Designing a minibinder for Dekkera bruxellensis gluconokinase

Target gluconokinase: MTPSDHLIFIGGPSGTGKTTIATLLAQRLNGHYIEGDEYHPKANIDKMANGIPLTDEDRWPWLKKAQSDMKFETDERYIIVSCSLLKKKYRDFIREQNRESPISVKMFMLYDDFDQIYMRMTNRKGHYMKAGMLKSQFADLELPKDDEASVGVFKVYCKNKDPSKIEAEIVHAL

Starting binder: KKRKKDDDDDAEVAALFSSDDDDFPEMLRFIIKLFKKMPFDSPEGRRKYIFLTIMLMQLLDSEAEKKEAEEEQ

A model of the two together, with the target as the first chain:
Amino acid sequence: MTPSDHLIFIGGPSGTGKTTIATLLAQRLNGHYIEGDEYHPKANIDKMANGIPLTDEDRWPWLKKAQSDMKFETDERYIIVSCSLLKKKYRDFIREQNRESPISVKMFMLYDDFDQIYMRMTNRKGHYMKAGMLKSQFADLELPKDDEASVGVFKVYCKNKDPSKIEAEIVHAL
Amino acid sequence: KKRKKDDDDDAEVAALFSSDDDDFPEMLRFIIKLFKKMPFDSPEGRRKYIFLTIMLMQLLDSEAEKKEAEEEQ
Repeated sequence: MTPSDHLIFIGGPSGTGKTTIATLLAQRLNGHYIEGDEYHPKANIDKMANGIPLTDEDRWPWLKKAQSDMKFETDERYIIVSCSLLKKKYRDFIREQNRESPISVKMFMLYDDFDQIYMRMTNRKGHYMKAGMLKSQFADLELPKDDEASVGVFKVYCKNKDPSKIEAEIVHAL
Repeated sequence: KKRKKDDDDDAEVAALFSSDDDDFPEMLRFIIKLFKKMPFDSPEGRRKYIFLTIMLMQLLDSEAEKKEAEEEQ
């Protein structure tokens, strides 16, 4: 059978350009970009709490709302999703759920030096970056080791690279 | 095709969440149950499987963000 659908996660800390890279990649692959942050379960559950469950699939209004909003064209073979996935155990769990599926799941963890991100974000518009949030993300960040490439999990160093170069590195590894 | 023992799913969920007083572990168990029902054989089934995988990712990321917020306090 031909290669099945492709699900590509663009992960990593805030300020690495995940949205820009994911958008470029979706354009190049004629795929569909999904902003992962729009589908936070806690916030959506609070907003959709008065739904009426009809089946197990309808039990949480969050799933029903996300299913309605997250529309893929039937001929779009590439779905690109921005995310964090900072911890290895979360990446491993997702991969395990897809181990026997015909869906190709790959994860590209964008990263840069802490100081580069911090300076870039604090210089923008003259407001404070939440240094505590960035430090916490870097403390949580478990970069994939080079041997994880064999299972479709890659790290991508972004320092001094144009978005098009980062995108090209990702495409080469597909 | 045969999954690992169902008891492994409960242990895996417990290992992923640090808080017992939240809906997230139950939501994760529900999503895992849906994976077990989902066929791979049709385009519709594969699209639903992709959707569930994205929801799984978002749930796990939300758990990490919750821990970050609690540590800030």

The binder's third helix lies across a largely hydrophobic target surface that includes Leu7, Phe9, Trp62, Met70 and Phe93, with charged residues around its rim. All structures and binding effects here are computed, not measured. Mutations are made in the binder, always on the best design so far, called the reference.

Q: Binder Glu12 rests on target Phe93, Leu60 on target Tyr90 and Ile94, and Lys33 has no partner. Would one expect p.Glu12Arg, p.Lys33Asp and p.Leu60Met to weaken binding?

A: No, comparable binding is predicted. Arg12 hydrogen-bonds to target Gln97 and Met60 adds target Phe93, without evident benefit.

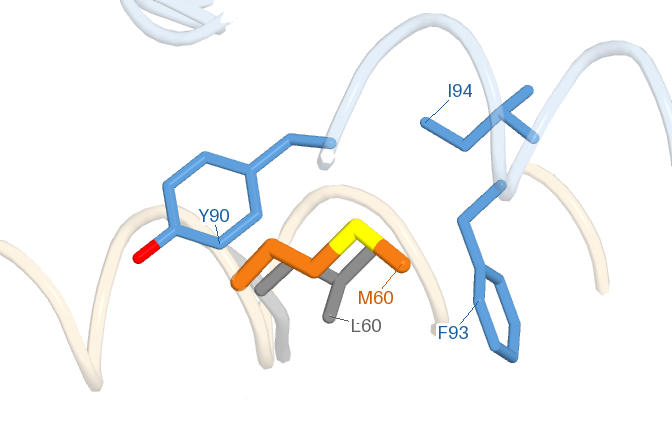
p.Leu60Met beside target Tyr90, Phe93 and Ile94, with the old side chain gray, the new orange and target residues blue. Here and below, any dashes link polar atoms that lie close in one sampled model; some don't hold up in repeat predictions, and the text doesn't count them.

Q: Binder Lys1 grazes target Glu100, while Phe51 lies against target Leu63, Ala66, Gln67 and Met70. Are p.Lys1Gln and p.Phe51Lys predicted to make a stronger or weaker binder?

A: Stronger, by prediction, and this becomes the reference. Gln1 is free. Lys51 hydrogen-bonds to the backbone of target Gln67 and Met70 and reaches Phe72. A flexible, polar-tipped chain may suit this spot, though neither mutation is tested alone.

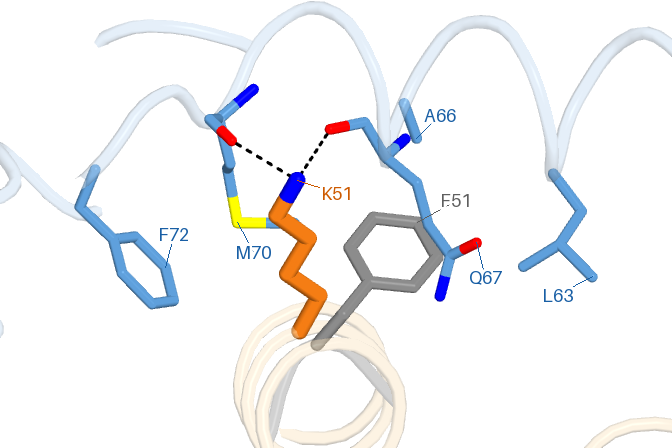
p.Phe51Lys with target Gln67, Met70 and Phe72.

Q: Binder Met27 meets target Met48, Arg59 and Trp62, Ser62 brushes target Ile45, and Glu70 touches nothing. What happens to modelled affinity with p.Met27Lys, p.Ser62Tyr and p.Glu70Lys?

A: Predicted affinity holds steady. Lys27 gives up the methionine's packing while Tyr62 finds target His40, so loss and gain could cancel.

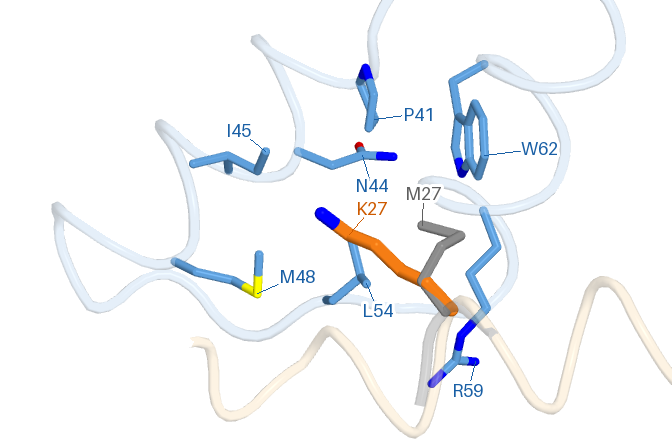
p.Met27Lys near target Ile45, Met48, Arg59 and Trp62.

Q: Binder Phe17 contacts target Tyr90, Lys37 is unpaired, and Lys51 holds the target backbone at Gln67 and Met70. Are p.Phe17Leu, p.Lys37Glu and p.Lys51Glu predicted to weaken binding?

A: No, similar binding is expected. Leu17 loses contact, but binder Leu16 takes over target Tyr90. Glu51 only rests on target Gln67, so the lysine's charge and hydrogen bonds seem dispensable.

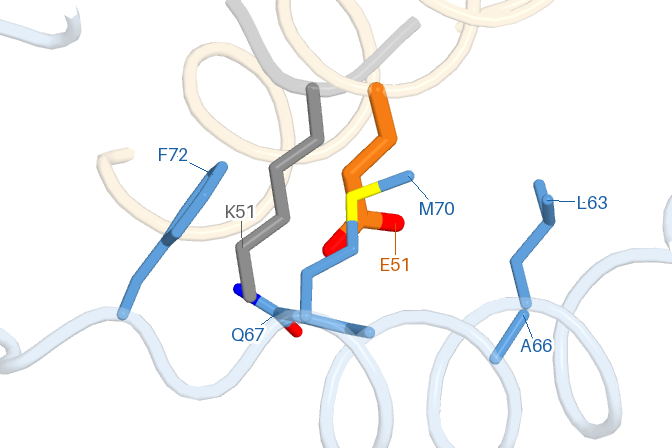
p.Lys51Glu with target Gln67, Met70 and Phe72.

Q: Binder Asp23 and, more faintly, Phe24 touch target Met48, while Leu56 covers target Phe93 and Ile94. Is the binder expected to be stronger or weaker with p.Asp23Val, p.Phe24Val and p.Leu56Ala?

A: Neither, as modelled. The new side chains only skim the target. Binder Leu28 settles on target Phe93, perhaps compensating for the trimmed leucine.

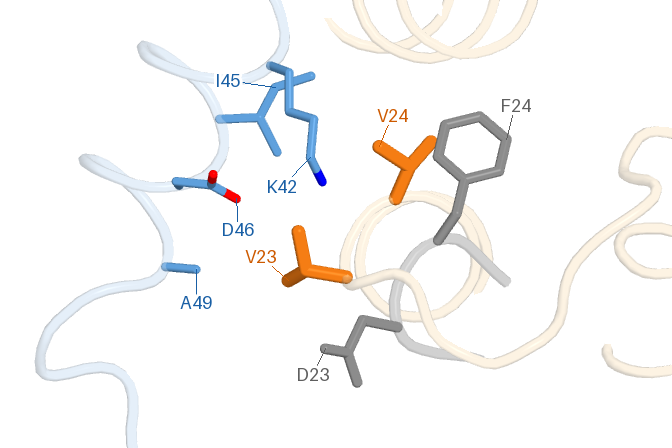
p.Asp23Val and p.Phe24Val near target Ile45 and Ala49, with the old binder overlaid on the new pose.

Q: Binder Phe40 lies on target Ser101 and Pro102, Met57 nestles among target Phe9, Cys83, Leu85 and Ile94, and Gln58 hydrogen-bonds to target Gly36's backbone. How does predicted affinity respond to p.Phe40Leu, p.Met57Ala and p.Gln58Met?

A: Computed affinity stays level. Leu40 keeps its partners, while Ala57 retains only target Phe9. Met58 spreads over target Gly36, Tyr39 and Cys83, possibly replacing the lost packing.

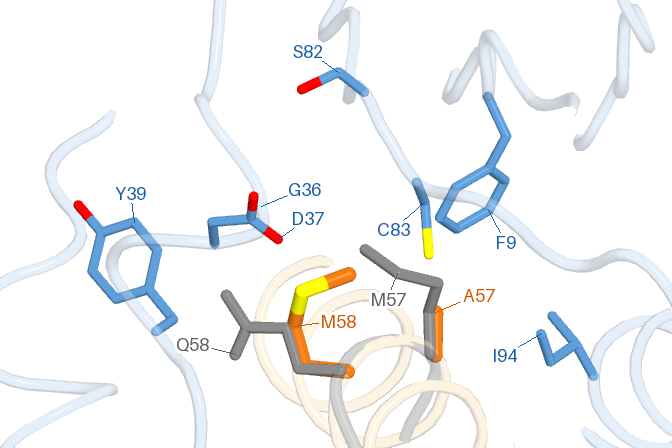
p.Met57Ala and p.Gln58Met with target Phe9, Gly36, Tyr39 and Cys83.

Q: Binder Glu12 skims target Phe93, Glu96 and Gln97, and Ile54 sits against target Leu7, Met70 and Val81. Would p.Glu12Met and p.Ile54Val be expected to loosen binding?

A: No, the prediction is about the same. Met12 leans on target Phe93 and Glu96. Val54 loses target Leu7 but keeps the rest, so a slightly smaller branched side chain seems acceptable.

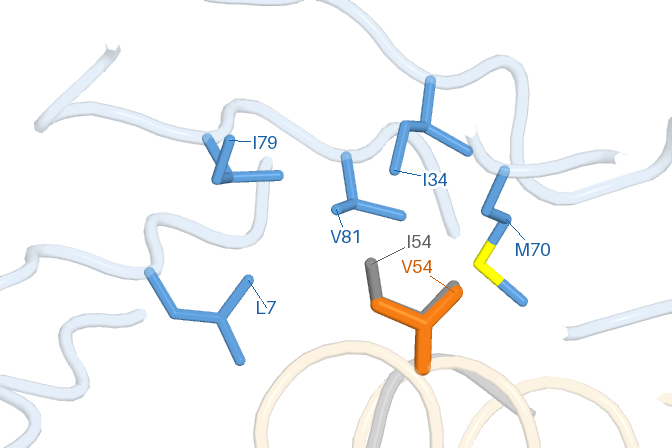
p.Ile54Val with target Leu7, Met70 and Val81.

Q: Binder Met27 again starts against target Met48, Arg59 and Trp62, and Glu70 is free. Are p.Met27Lys and p.Glu70Lys by themselves predicted to strengthen or weaken the binder?

A: Neither, in the model. Lys27 forms a salt bridge with target Asp46 and touches Ile45, but approaches the like-charged Lys42. The trade appears even without Tyr62 in the binder.

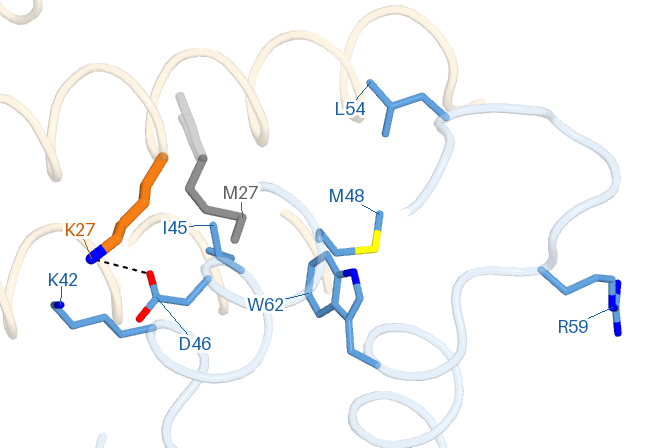
p.Met27Lys with target Lys42, Ile45 and Asp46.

Q: Binder Phe24 grazes target Met48, Ile31 contacts target Trp62, and Arg47 lies along target Phe72. What do p.Phe24Ile, p.Ile31Gln and p.Arg47Ser do to computed affinity?

A: Predicted affinity falls. Ile24 is out of contact, Gln31 and Ser47 hardly reach the target, and binder Leu34 leaves target Trp60 and Leu63. Short or polar replacements probably cover the aromatic rings poorly.

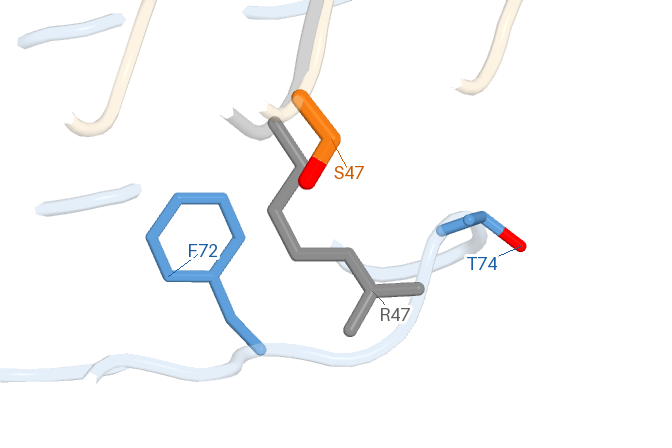
p.Arg47Ser beside target Phe72 and Thr74.

Q: Binder Ser62 brushes target Ile45, Glu68 sits near the like-charged target Asp140, and Ala69 has no partner. Is weaker binding predicted with p.Ser62Tyr, p.Glu68Arg and p.Ala69Ile?

A: No, better binding is predicted, and this becomes the reference. Tyr62 rests on target Ile45, and Ile69 stays free. Arg68 lies along target Ser136 and Gln137 and forms a salt bridge with Asp140. Turning repulsion into attraction plausibly contributes.

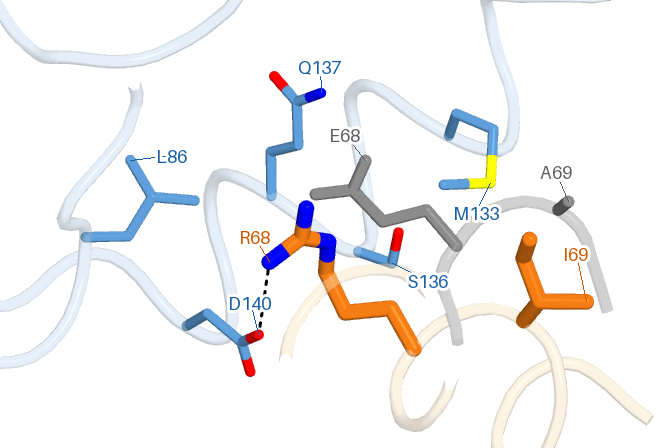
p.Glu68Arg and p.Ala69Ile near target Ser136, Gln137 and Asp140.

Q: Binder Glu12 skims target Glu96, Glu70 touches nothing, and Glu72 meets target Ser136. Are p.Glu12Met, p.Glu70Lys and p.Glu72Arg expected to give a stronger or weaker binder?

A: Neither; the prediction is comparable. Met12 finds target Phe93, and Arg72 hydrogen-bonds to target Ser136 while reaching Gly132 and Met133. These rim contacts apparently add little.

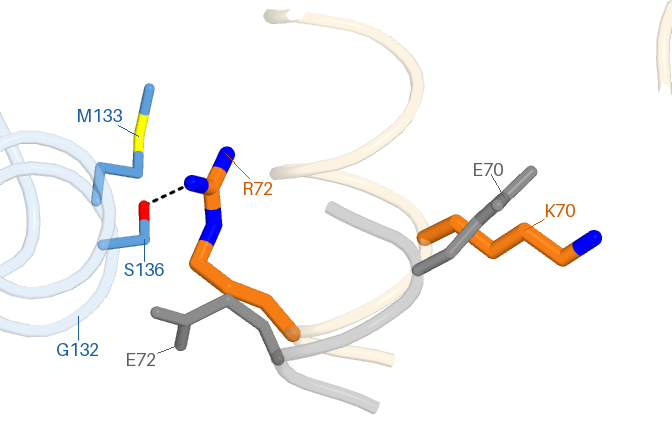
p.Glu72Arg and p.Glu70Lys near target Gly132, Met133 and Ser136.

Q: Binder Phe40 covers target Glu100 to Pro102, Gln58 bonds to target Gly36's backbone, and Leu59 lacks a steady partner. What happens to predicted affinity with p.Phe40Leu, p.Gln58Met and p.Leu59His?

A: Modelled affinity drops. Met58 trades its hydrogen bond for packing, His59 meets target Pro41 and Trp62, and binder Thr53 loses target Phe9 and Asn98. Leu40 and Met58 were tolerated earlier, so His59 is suspect, though the background also differs.

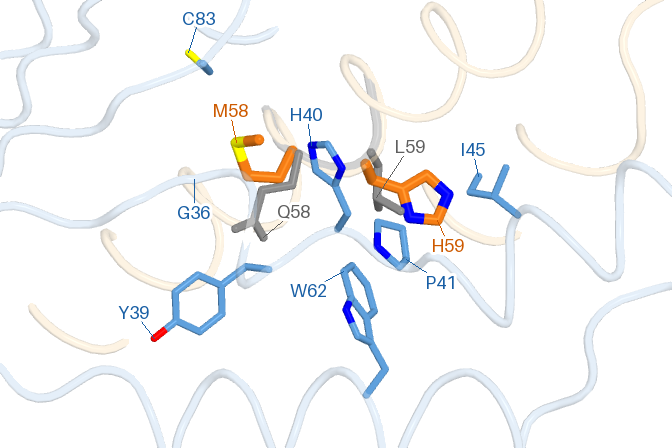
p.Gln58Met and p.Leu59His with target Gly36, Tyr39, Pro41 and Trp62.

Q: Binder Phe35 touches target Gln97, Leu56 spans target Phe93, Ile94 and Gln97, and Met57 sits among target Phe9, Cys83, Leu85 and Ile94. Are p.Phe35Tyr, p.Leu56Met and p.Met57Ala expected to weaken binding?

A: Yes, weaker binding is predicted. Tyr35 and Met56 keep their partners, but Ala57 loses target Cys83 and Leu85, and binder Glu26 loses its salt bridge to target Arg59. The gap may matter more without Met58 alongside.

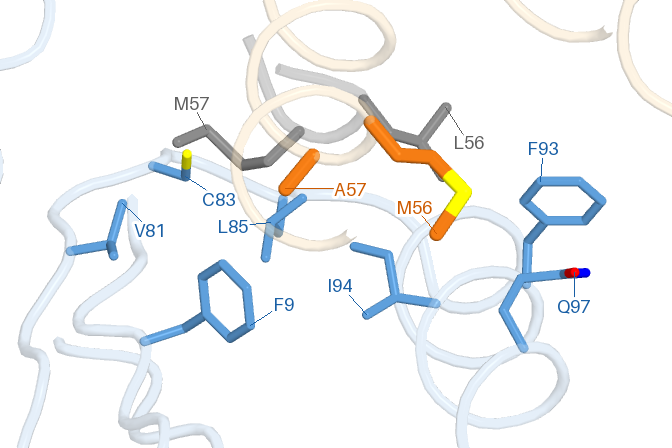
p.Met57Ala and p.Leu56Met with target Phe9, Cys83, Leu85 and Phe93.

Q: Binder Leu52 grazes target Leu63 and Gln67, Ile54 contacts target Leu7, Met70 and Val81, and Met55 covers target Trp62, Leu63 and Ala66. Is the modelled binder stronger or weaker with p.Leu52Thr, p.Ile54Trp and p.Met55Val?

A: Far weaker, by prediction, and the binder shifts position. Trp54 reaches target Ile34, Gly36 and Trp62, while Thr52 and Val55 meet target Gln67. The bulky ring probably displaces the helix, and valine cannot match methionine's reach.

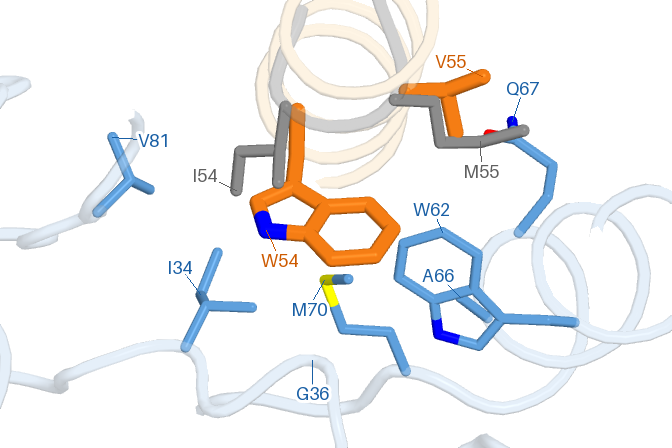
p.Ile54Trp and p.Met55Val with target Ile34, Trp62, Gln67 and Met70.

Q: Binder Leu34 touches target Leu63, Lys66 touches target Ala49, and Arg68 pairs with target Asp140. How does predicted affinity change with p.Leu34Ala, p.Lys66Glu and p.Arg68Glu?

A: Computed affinity falls sharply. Ala34 loses contact and Glu68 loses the salt bridge. Glu66 pairs with target Arg59, which binder Glu26 and Phe30 abandon. Disturbing both charged sites likely contributes.

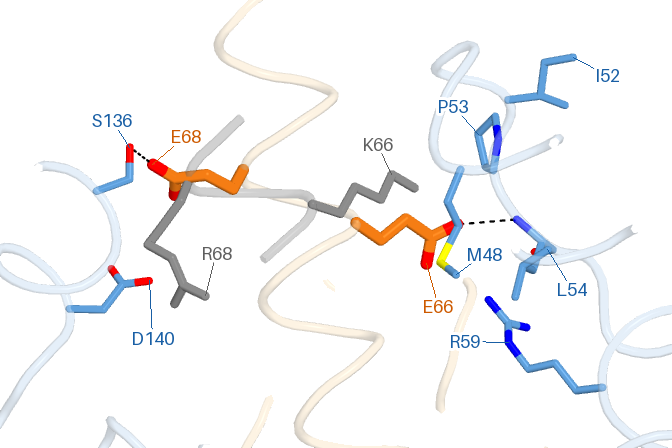
p.Arg68Glu and p.Lys66Glu with target Arg59, Ser136 and Asp140.

Q: Binder Leu16 rests on target Phe93, Phe35 on target Gln97, and Glu72 on target Ser136. Would one expect p.Leu16Ala, p.Phe35Ala and p.Glu72Arg to weaken binding?

A: No, stronger binding is expected, and this becomes the reference. The alanines largely withdraw, Arg72 again engages target Gly132, Met133 and Ser136, and binder Asp21 and Asp23 gain contacts. Since Arg72 brought no gain in earlier company, the contacts leave the cause unclear.

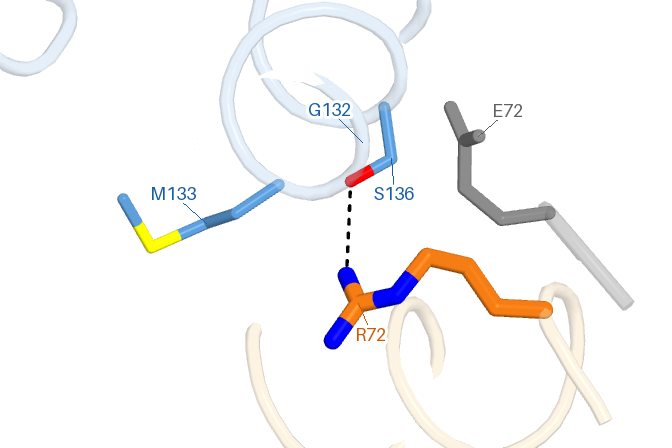
p.Glu72Arg with target Gly132, Met133 and Ser136.

The best design carries p.Lys1Gln, p.Leu16Ala, p.Phe35Ala, p.Phe51Lys, p.Ser62Tyr, p.Glu68Arg, p.Ala69Ile and p.Glu72Arg, and is predicted to bind far better than the start, with a confidently modelled interface.

Its sequence: QKRKKDDDDDAEVAAAFSSDDDDFPEMLRFIIKLAKKMPFDSPEGRRKYIKLTIMLMQLLDYEAEKKRIEERQ

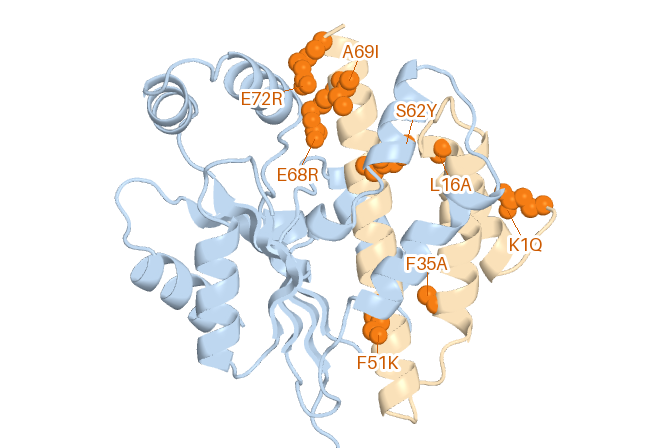
The final complex, with the target pale blue, the binder pale orange and changed side chains as orange spheres.

The predictions favor a hydrophobic face on the binder's third helix: isoleucine or valine at 54 against target Met70 and Val81, methionine at 55 by target Leu63 and Ala66, and methionine at 57 by target Phe9 and Cys83. Binder Ile31 and Arg47 seem worth keeping, with a long polar residue at 51 and tyrosine at 62.

At the rim, they favor arginine at binder 68 facing target Asp140, and binder Asp23 and Glu26 facing target Arg59. Large side chains at 16 and 35 appear unnecessary. They disfavor combinations that crowd 54 while shortening 55, put histidine at 59, leave a gap at 57 uncompensated, or make 66 and 68 acidic. Because mutations came in groups, each single-position preference remains an inference.